A nanobody against PTS sugar transporter subunit IIA

The surface this nanobody covers is a largely hydrophobic stretch of helix, bordered by loops and charged side chains, on PTS sugar transporter subunit IIA from Bacillaceae. Every structure and outcome here comes from computer prediction, with nothing measured at the bench.

Target sequence: MMTALILAGHDQFPEGLKHTGEFISGSEAGVEICPLHSEESTDTYKEKLLSTINQMDEDAPVIVLCDLIGGTPFKAALEIARSTKKQVRIIAGINLPGLLTGIMLKDSLSVDELVKEIIKETQDSVKAF

Starting nanobody: QVQLVETGGGLVQPGGSLRLSCAASGFTFRKYIMGWARQVPGKGLEWVSYIDNAGFALYQDSVKGRFTISRDNAKSTVYLQMNSLKPEDTAVYYCATKKIKKPGKPSEISWGQGTQVTVSS

Co-folded model of the target and the binder:
Amino acid sequence: MMTALILAGHDQFPEGLKHTGEFISGSEAGVEICPLHSEESTDTYKEKLLSTINQMDEDAPVIVLCDLIGGTPFKAALEIARSTKKQVRIIAGINLPGLLTGIMLKDSLSVDELVKEIIKETQDSVKAF
Amino acid sequence: QVQLVETGGGLVQPGGSLRLSCAASGFTFRKYIMGWARQVPGKGLEWVSYIDNAGFALYQDSVKGRFTISRDNAKSTVYLQMNSLKPEDTAVYYCATKKIKKPGKPSEISWGQGTQVTVSS
């Protein structure tokens, strides 16, 4: 029981979050990235994201962690999820606590349980002081 | 070789407290996620709490607010402080260490032998 994690987002967001996760964990983050660069068309990006998803083990469910709901990475993930036989789930609005939760629990929960836990921790981490 | 030895289990009344300790050896402790899982009688193994090397901690909903995980990297030891214990907390508690692998690969998990916690009048 293991879920694959892919960070899909604009520019340096996926790389920055992955690198920060590695800094905090002191080791491999266990997450793949799929950044949208400004020069890429939507079709080119969708092909890149599909290739990234297909590099994961055939039986592993995938959570695509997106920066912005409604952005190109999010829309590409939705289109792929509708057309693939893989279990693909999409979370938009990910932050660092949500990513860390995913990394720590991806082997302990079903994909749908993991989605719920990531969303909860992402939302619960946002506080004003 | 990874070795995890749990201590601190026992019999306690509802509302009581226990502190579990797990002494670790055979790996670079500060580079690993540490945690606790429990085997409740008649149920499968369930996660309780995990803590990364920087101190970011996660708790299962049923224990949040009552249990606190901590680690001492200098002593290679992880702790679980269990307060306000309930009969449903009765279980064998296992220390675990987790090594994260490449994307799409399962983590490597090692387990201790477990310590019994019994919450009963």

Numbering runs sequentially along each chain, without an antibody scheme. At the start, the binder's CDR2 and nearby framework lie against the target's L100, T101, M104 and L105, while CDR3 reaches the loops on either side. Every mutation is in the binder, and each mutant is compared with the baseline, the best design up to that point.

Q: What does L58->I do in CDR2?

A: It scores above the starting design and becomes the baseline. Leucine touches the target's T101, M104, L105 and E121, and isoleucine keeps all but T101. The binder's N53 also loses touch with target S25. These losses don't explain the gain, though a subtly better fit is possible.

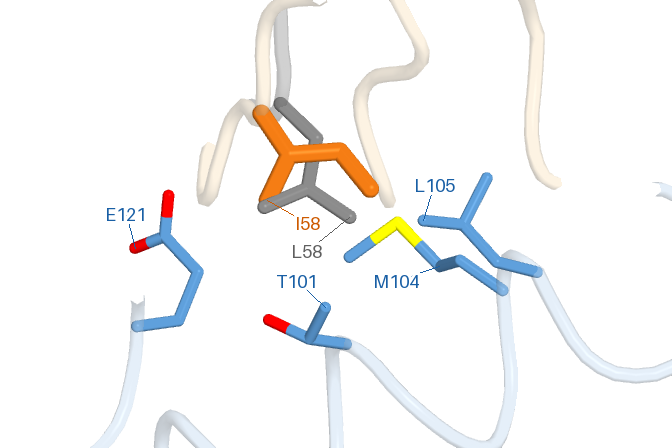
L58->I beside target T101, M104, L105 and E121, with the old side chain gray, the new one orange and target residues blue. Here and below, any dashes link polar atoms that lie close in one sampled model; a bond that most other predictions lack is treated as absent in the text.

Q: What happens when I58->V in CDR2 is combined with I100->V and I109->P in CDR3?

A: The mutant scores far below the baseline and is dropped. Beforehand, I58 rests against target M104, L105 and E121, I100 meets target I103, and I109 grazes target D107. Afterward the model cannot place the binder with confidence, so there are no new contacts to read, and no single mutation can be blamed.

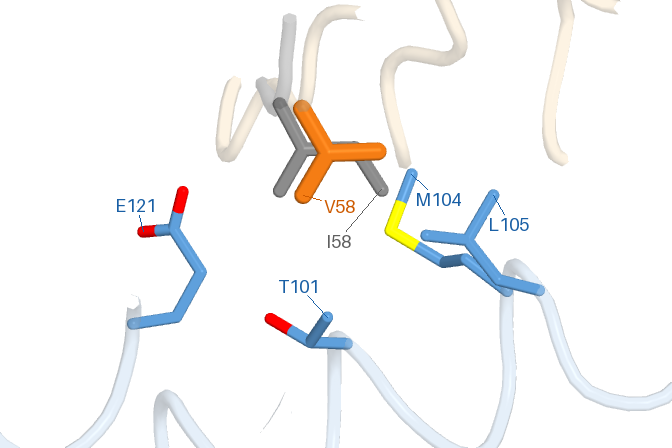
I58->V with target T101, M104, L105 and E121.

Q: How does D52->A fare in CDR2?

A: It is predicted to be helpful and is carried forward. Aspartate sits against the target's M104, whereas alanine leans on target I24, and the neighboring N53 gains a backbone-to-backbone hydrogen bond with I24. Holding a charge against greasy side chains costs it favorable contact with water, so a small, uncharged residue probably suits this spot better.

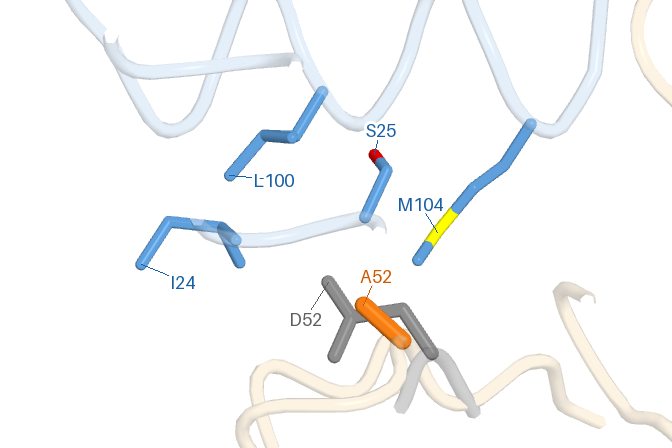
D52->A among target I24, S25, L100 and M104.

Q: What about A54->M, further along CDR2?

A: The score hardly moves, and alanine stays. Both residues touch target I24 and hydrogen-bond to its backbone, and methionine also reaches target F23. Elsewhere, the binder's S107 gains a hydrogen bond to target K106 while N53 loses its bond to I24. The added surface brings no net benefit.

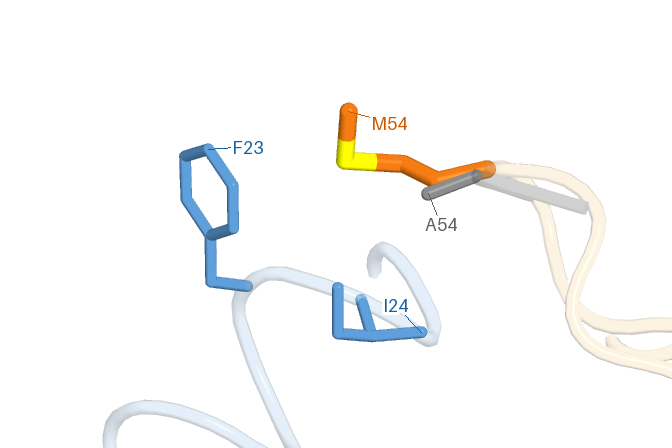
A54->M next to target F23 and I24.

Q: What is the effect of N53->A in the same loop?

A: It is predicted to be harmless, but with no gain it is not kept. Alanine makes the same backbone hydrogen bond with target I24 as asparagine, although the binder's F56 slips off target M104. A bond between backbones needs no particular side chain, which likely explains the tolerance.

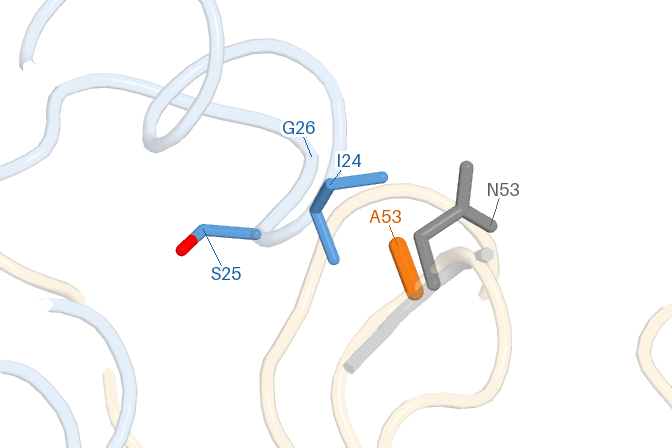
N53->A near target I24, S25 and G26.

Q: How does the design respond to Y50->R, at the start of CDR2?

A: This mutation is predicted to be very harmful, so tyrosine stays. The ring lies against target M104 and L105, and arginine trades that for hydrogen bonds to the M104 backbone and to target S108. In CDR3, K98 gains a salt bridge with target D107, but I100 leaves target I103 and K105 loses its hydrogen bond to target K106. The new polar contacts apparently cannot replace hydrophobic packing.

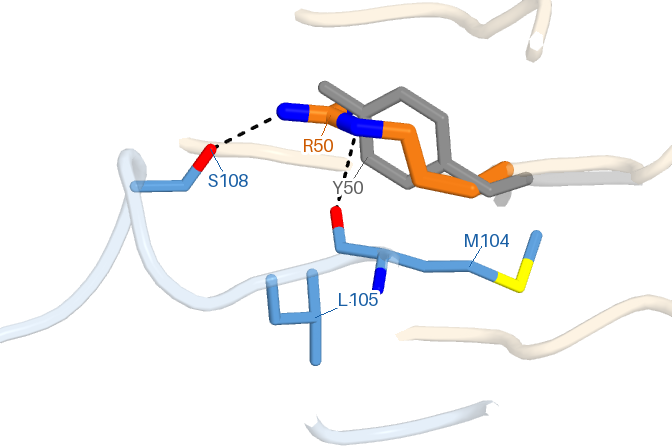
Y50->R with target M104, L105 and S108.

Q: And Y50->S?

A: Serine also scores far below the baseline and is discarded. It only brushes target M104 and L105, where tyrosine sits snugly, and the binder's hydrogen bonds from N53 to target I24 and from K105 to target K106 disappear. A long charged residue and a short polar one both give up the ring's packing, which suggests that this packing is what counts.

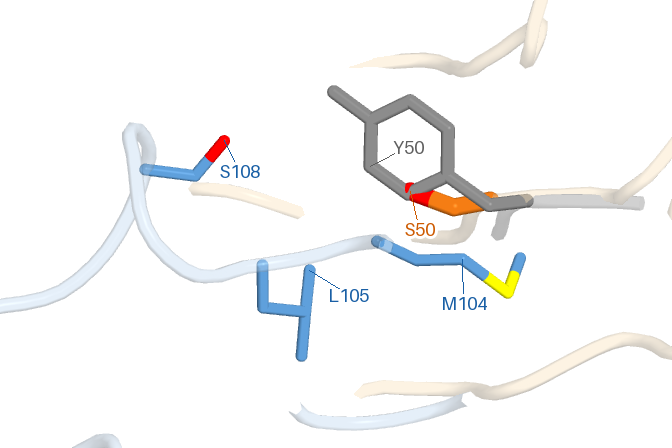
Y50->S with target M104, L105 and S108.

Q: What do K98->I, I100->V and K101->G do together in CDR3?

A: The trio scores above the baseline, and all three are carried forward. K98 hydrogen-bonds to the backbone of target M104, while isoleucine just skims that residue. V100 keeps the old isoleucine's contacts with target A29 and I103 but drops E28. K101 grazes target E28 and G30, and glycine only G30. The binder's S107 gains a hydrogen bond to target K106. Shedding lysines near a hydrophobic surface may help, but the credit belongs to the set.

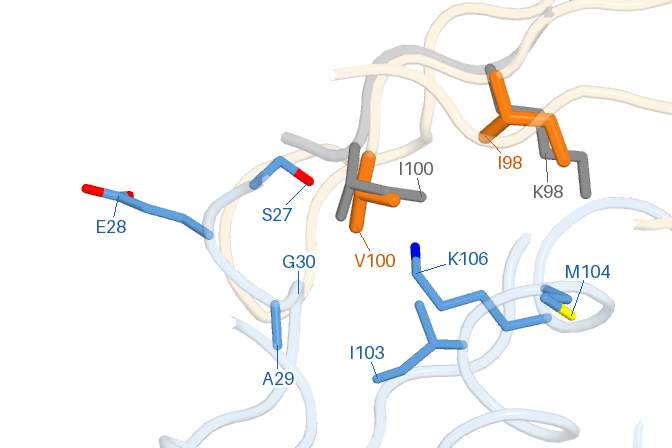
I100->V and K98->I, with target residues including E28, A29, I103 and M104.

Q: What comes of P106->I in CDR3?

A: It is predicted to be harmful, and proline is retained. Proline touches target M2, and isoleucine touches both M2 and D107, so lost contact is not the explanation. Proline's rigidity may help hold the loop in shape.

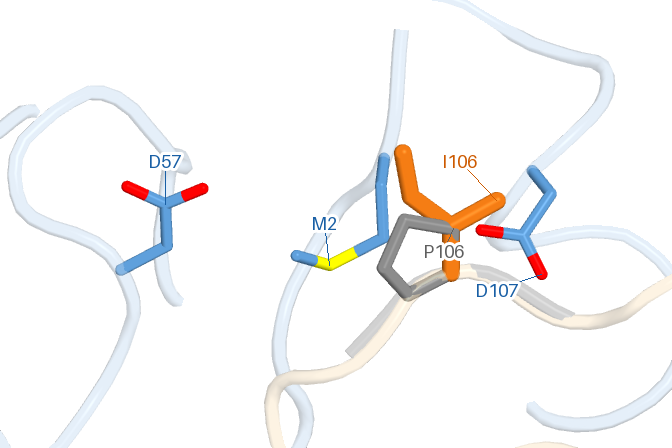
P106->I near target M2, D57 and D107.

Q: How about its neighbor, with K105->V?

A: The mutant scores level with the baseline and is not adopted. Lysine forms a salt bridge with target D57 and a backbone hydrogen bond to target K106, while valine makes only glancing contact with target M2 and K106. These polar links seem to add little, as is common where water can compete for them.

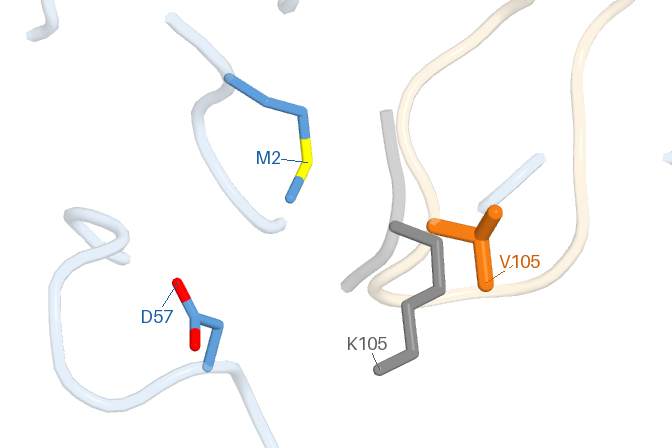
K105->V beside target M2 and D57.

Q: What does I58->V do by itself in CDR2?

A: Valine scores below the baseline, so isoleucine remains. The shorter side chain keeps target L105 and picks up T101, but lets go of M104 and E121. New contacts from the binder's W47 to target L109 and from Y50 to target S108 do not make up the difference. Valine is probably too short to fill this space.

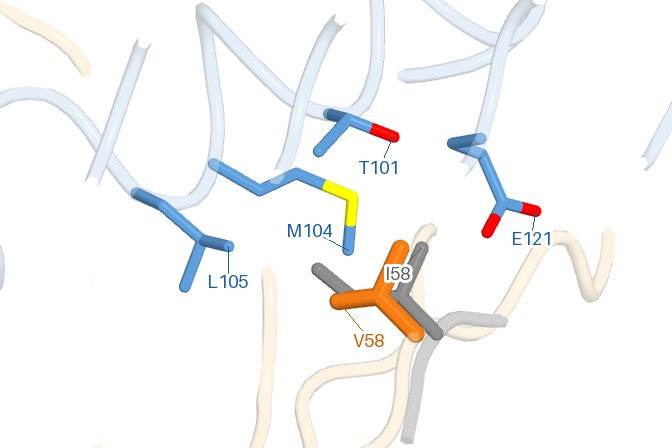
I58->V against target T101, M104, L105 and E121.

Q: What happens with A52->W in CDR2?

A: The score falls far below the baseline, and alanine is kept. Where alanine meets only target I24, tryptophan also reaches S25, L100 and M104 and hydrogen-bonds to S25. However, the binder's A54 loses both its packing and its backbone bond with I24, and F56 comes off M104. The bulky ring appears to make room by displacing its own neighbors.

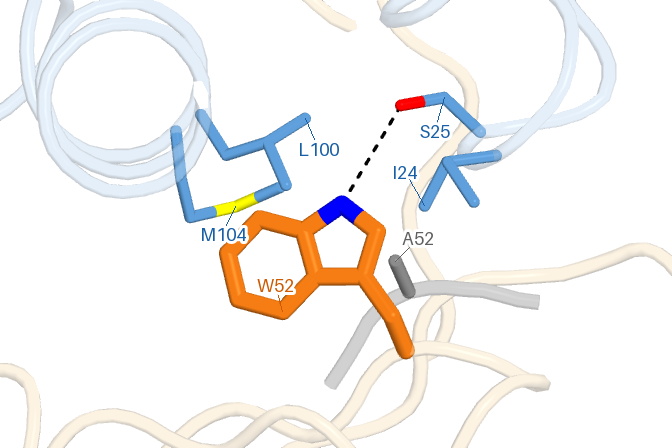
A52->W among target I24, S25, L100 and M104.

Q: How does I109->G fare, late in CDR3?

A: It is predicted to be harmful and is left out. Isoleucine lightly touches target D107 and S108, and glycine makes no lasting contact. Such faint contacts hardly explain the result, so glycine may instead make the loop too flexible.

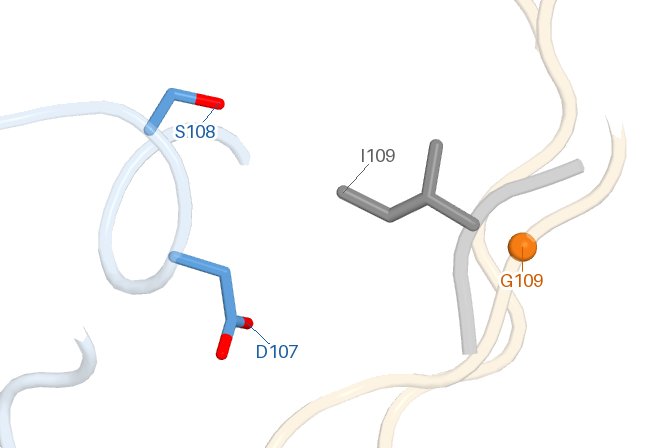
I109->G near target D107 and S108.

Q: What about I98->P, near the base of CDR3?

A: This mutant scores far below the baseline and is set aside. Isoleucine's light touch on target M104 vanishes, while the binder's I33 gains contact with target S25. That is little change for so large a drop. Proline restricts the backbone and cannot donate a hydrogen bond, so it may distort the loop's foundation.

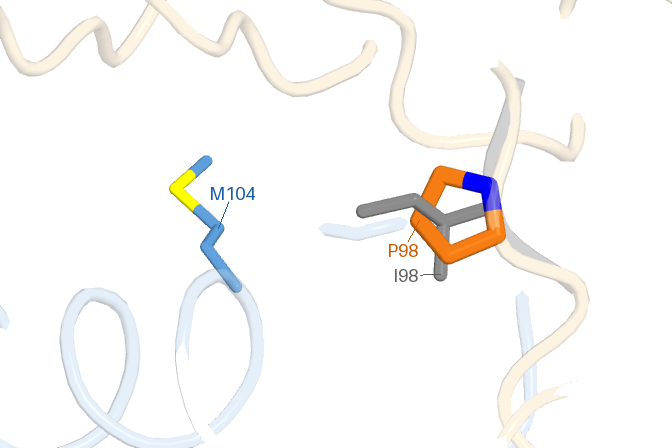
I98->P beside target M104.

Q: What is the result of Y32->H in CDR1 together with N53->A and I58->L in CDR2?

A: The combination is predicted to be harmless, and the baseline stands. Y32 has no stable target contact, while histidine grazes target S25. A53 forms a backbone hydrogen bond with target I24, which N53 only brushes in this baseline. Leucine adds target T101 to isoleucine's contacts. Since isoleucine scores above leucine in the earlier single swap, effects may cancel here, or that preference may depend on context.

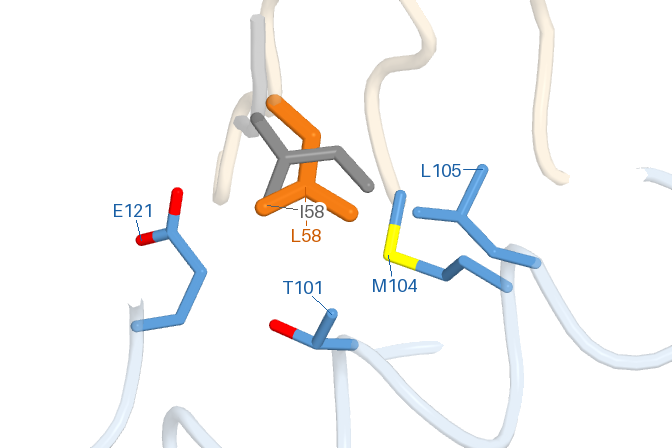
I58->L with target T101, M104, L105 and E121.

Q: What does F56->E do in CDR2?

A: Glutamate scores below the baseline and is not kept. Phenylalanine spans target P97, L100 and M104, whereas glutamate holds only L100, and the binder's I58 loses target E121. A charged side chain is likely a poor cover for this nonpolar patch.

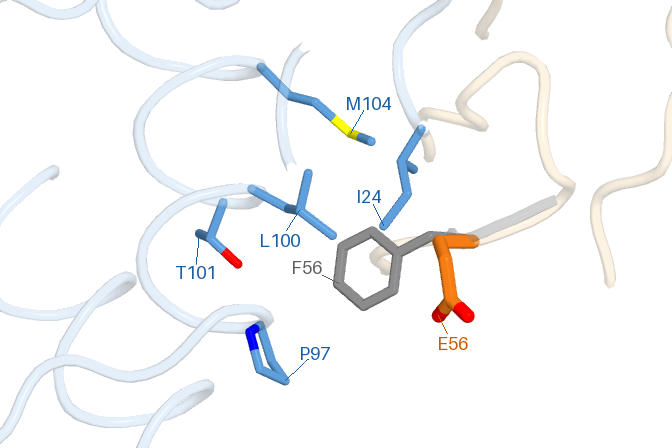
F56->E with target I24, P97, L100, T101 and M104.

The best design overall carries D52->A, L58->I, K98->I, I100->V and K101->G. It scores far above the starting nanobody, and its interface is predicted with confidence.

Final nanobody: QVQLVETGGGLVQPGGSLRLSCAASGFTFRKYIMGWARQVPGKGLEWVSYIANAGFAIYQDSVKGRFTISRDNAKSTVYLQMNSLKPEDTAVYYCATIKVGKPGKPSEISWGQGTQVTVSS

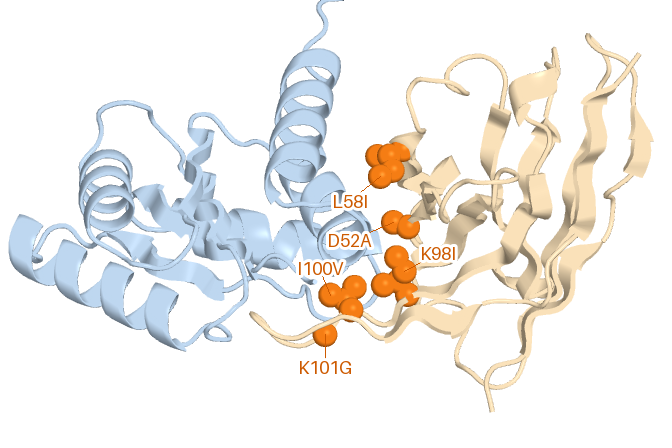
The final complex, with the target pale blue, the binder pale orange and side chains that differ from the start as orange spheres.

The predictions favor a binder that covers the target's M104 and L105 with well-fitted hydrophobic side chains. That means the aromatic Y50 and F56, and isoleucine over valine at 58, with leucine a close alternative. Position 52 does best small and uncharged, alongside the backbone bond from A54 to target I24, while the side chains at 53 and 54 have some freedom. The binder's I33 and W47 add to the hydrophobic cover, and its D61 and K64 form salt bridges with target K120, E121 and D124, though none of these four is varied here.

In CDR3, the predictions favor I98, V100 and G101 as a set, along with P106 and I109, and the salt bridge from K105 looks optional. They argue against polar or charged replacements for the rings at 50 and 56, bulk at 52, proline at 98 and glycine at 109. On this surface, extra contacts appear to be worth little if they disturb the fit around them.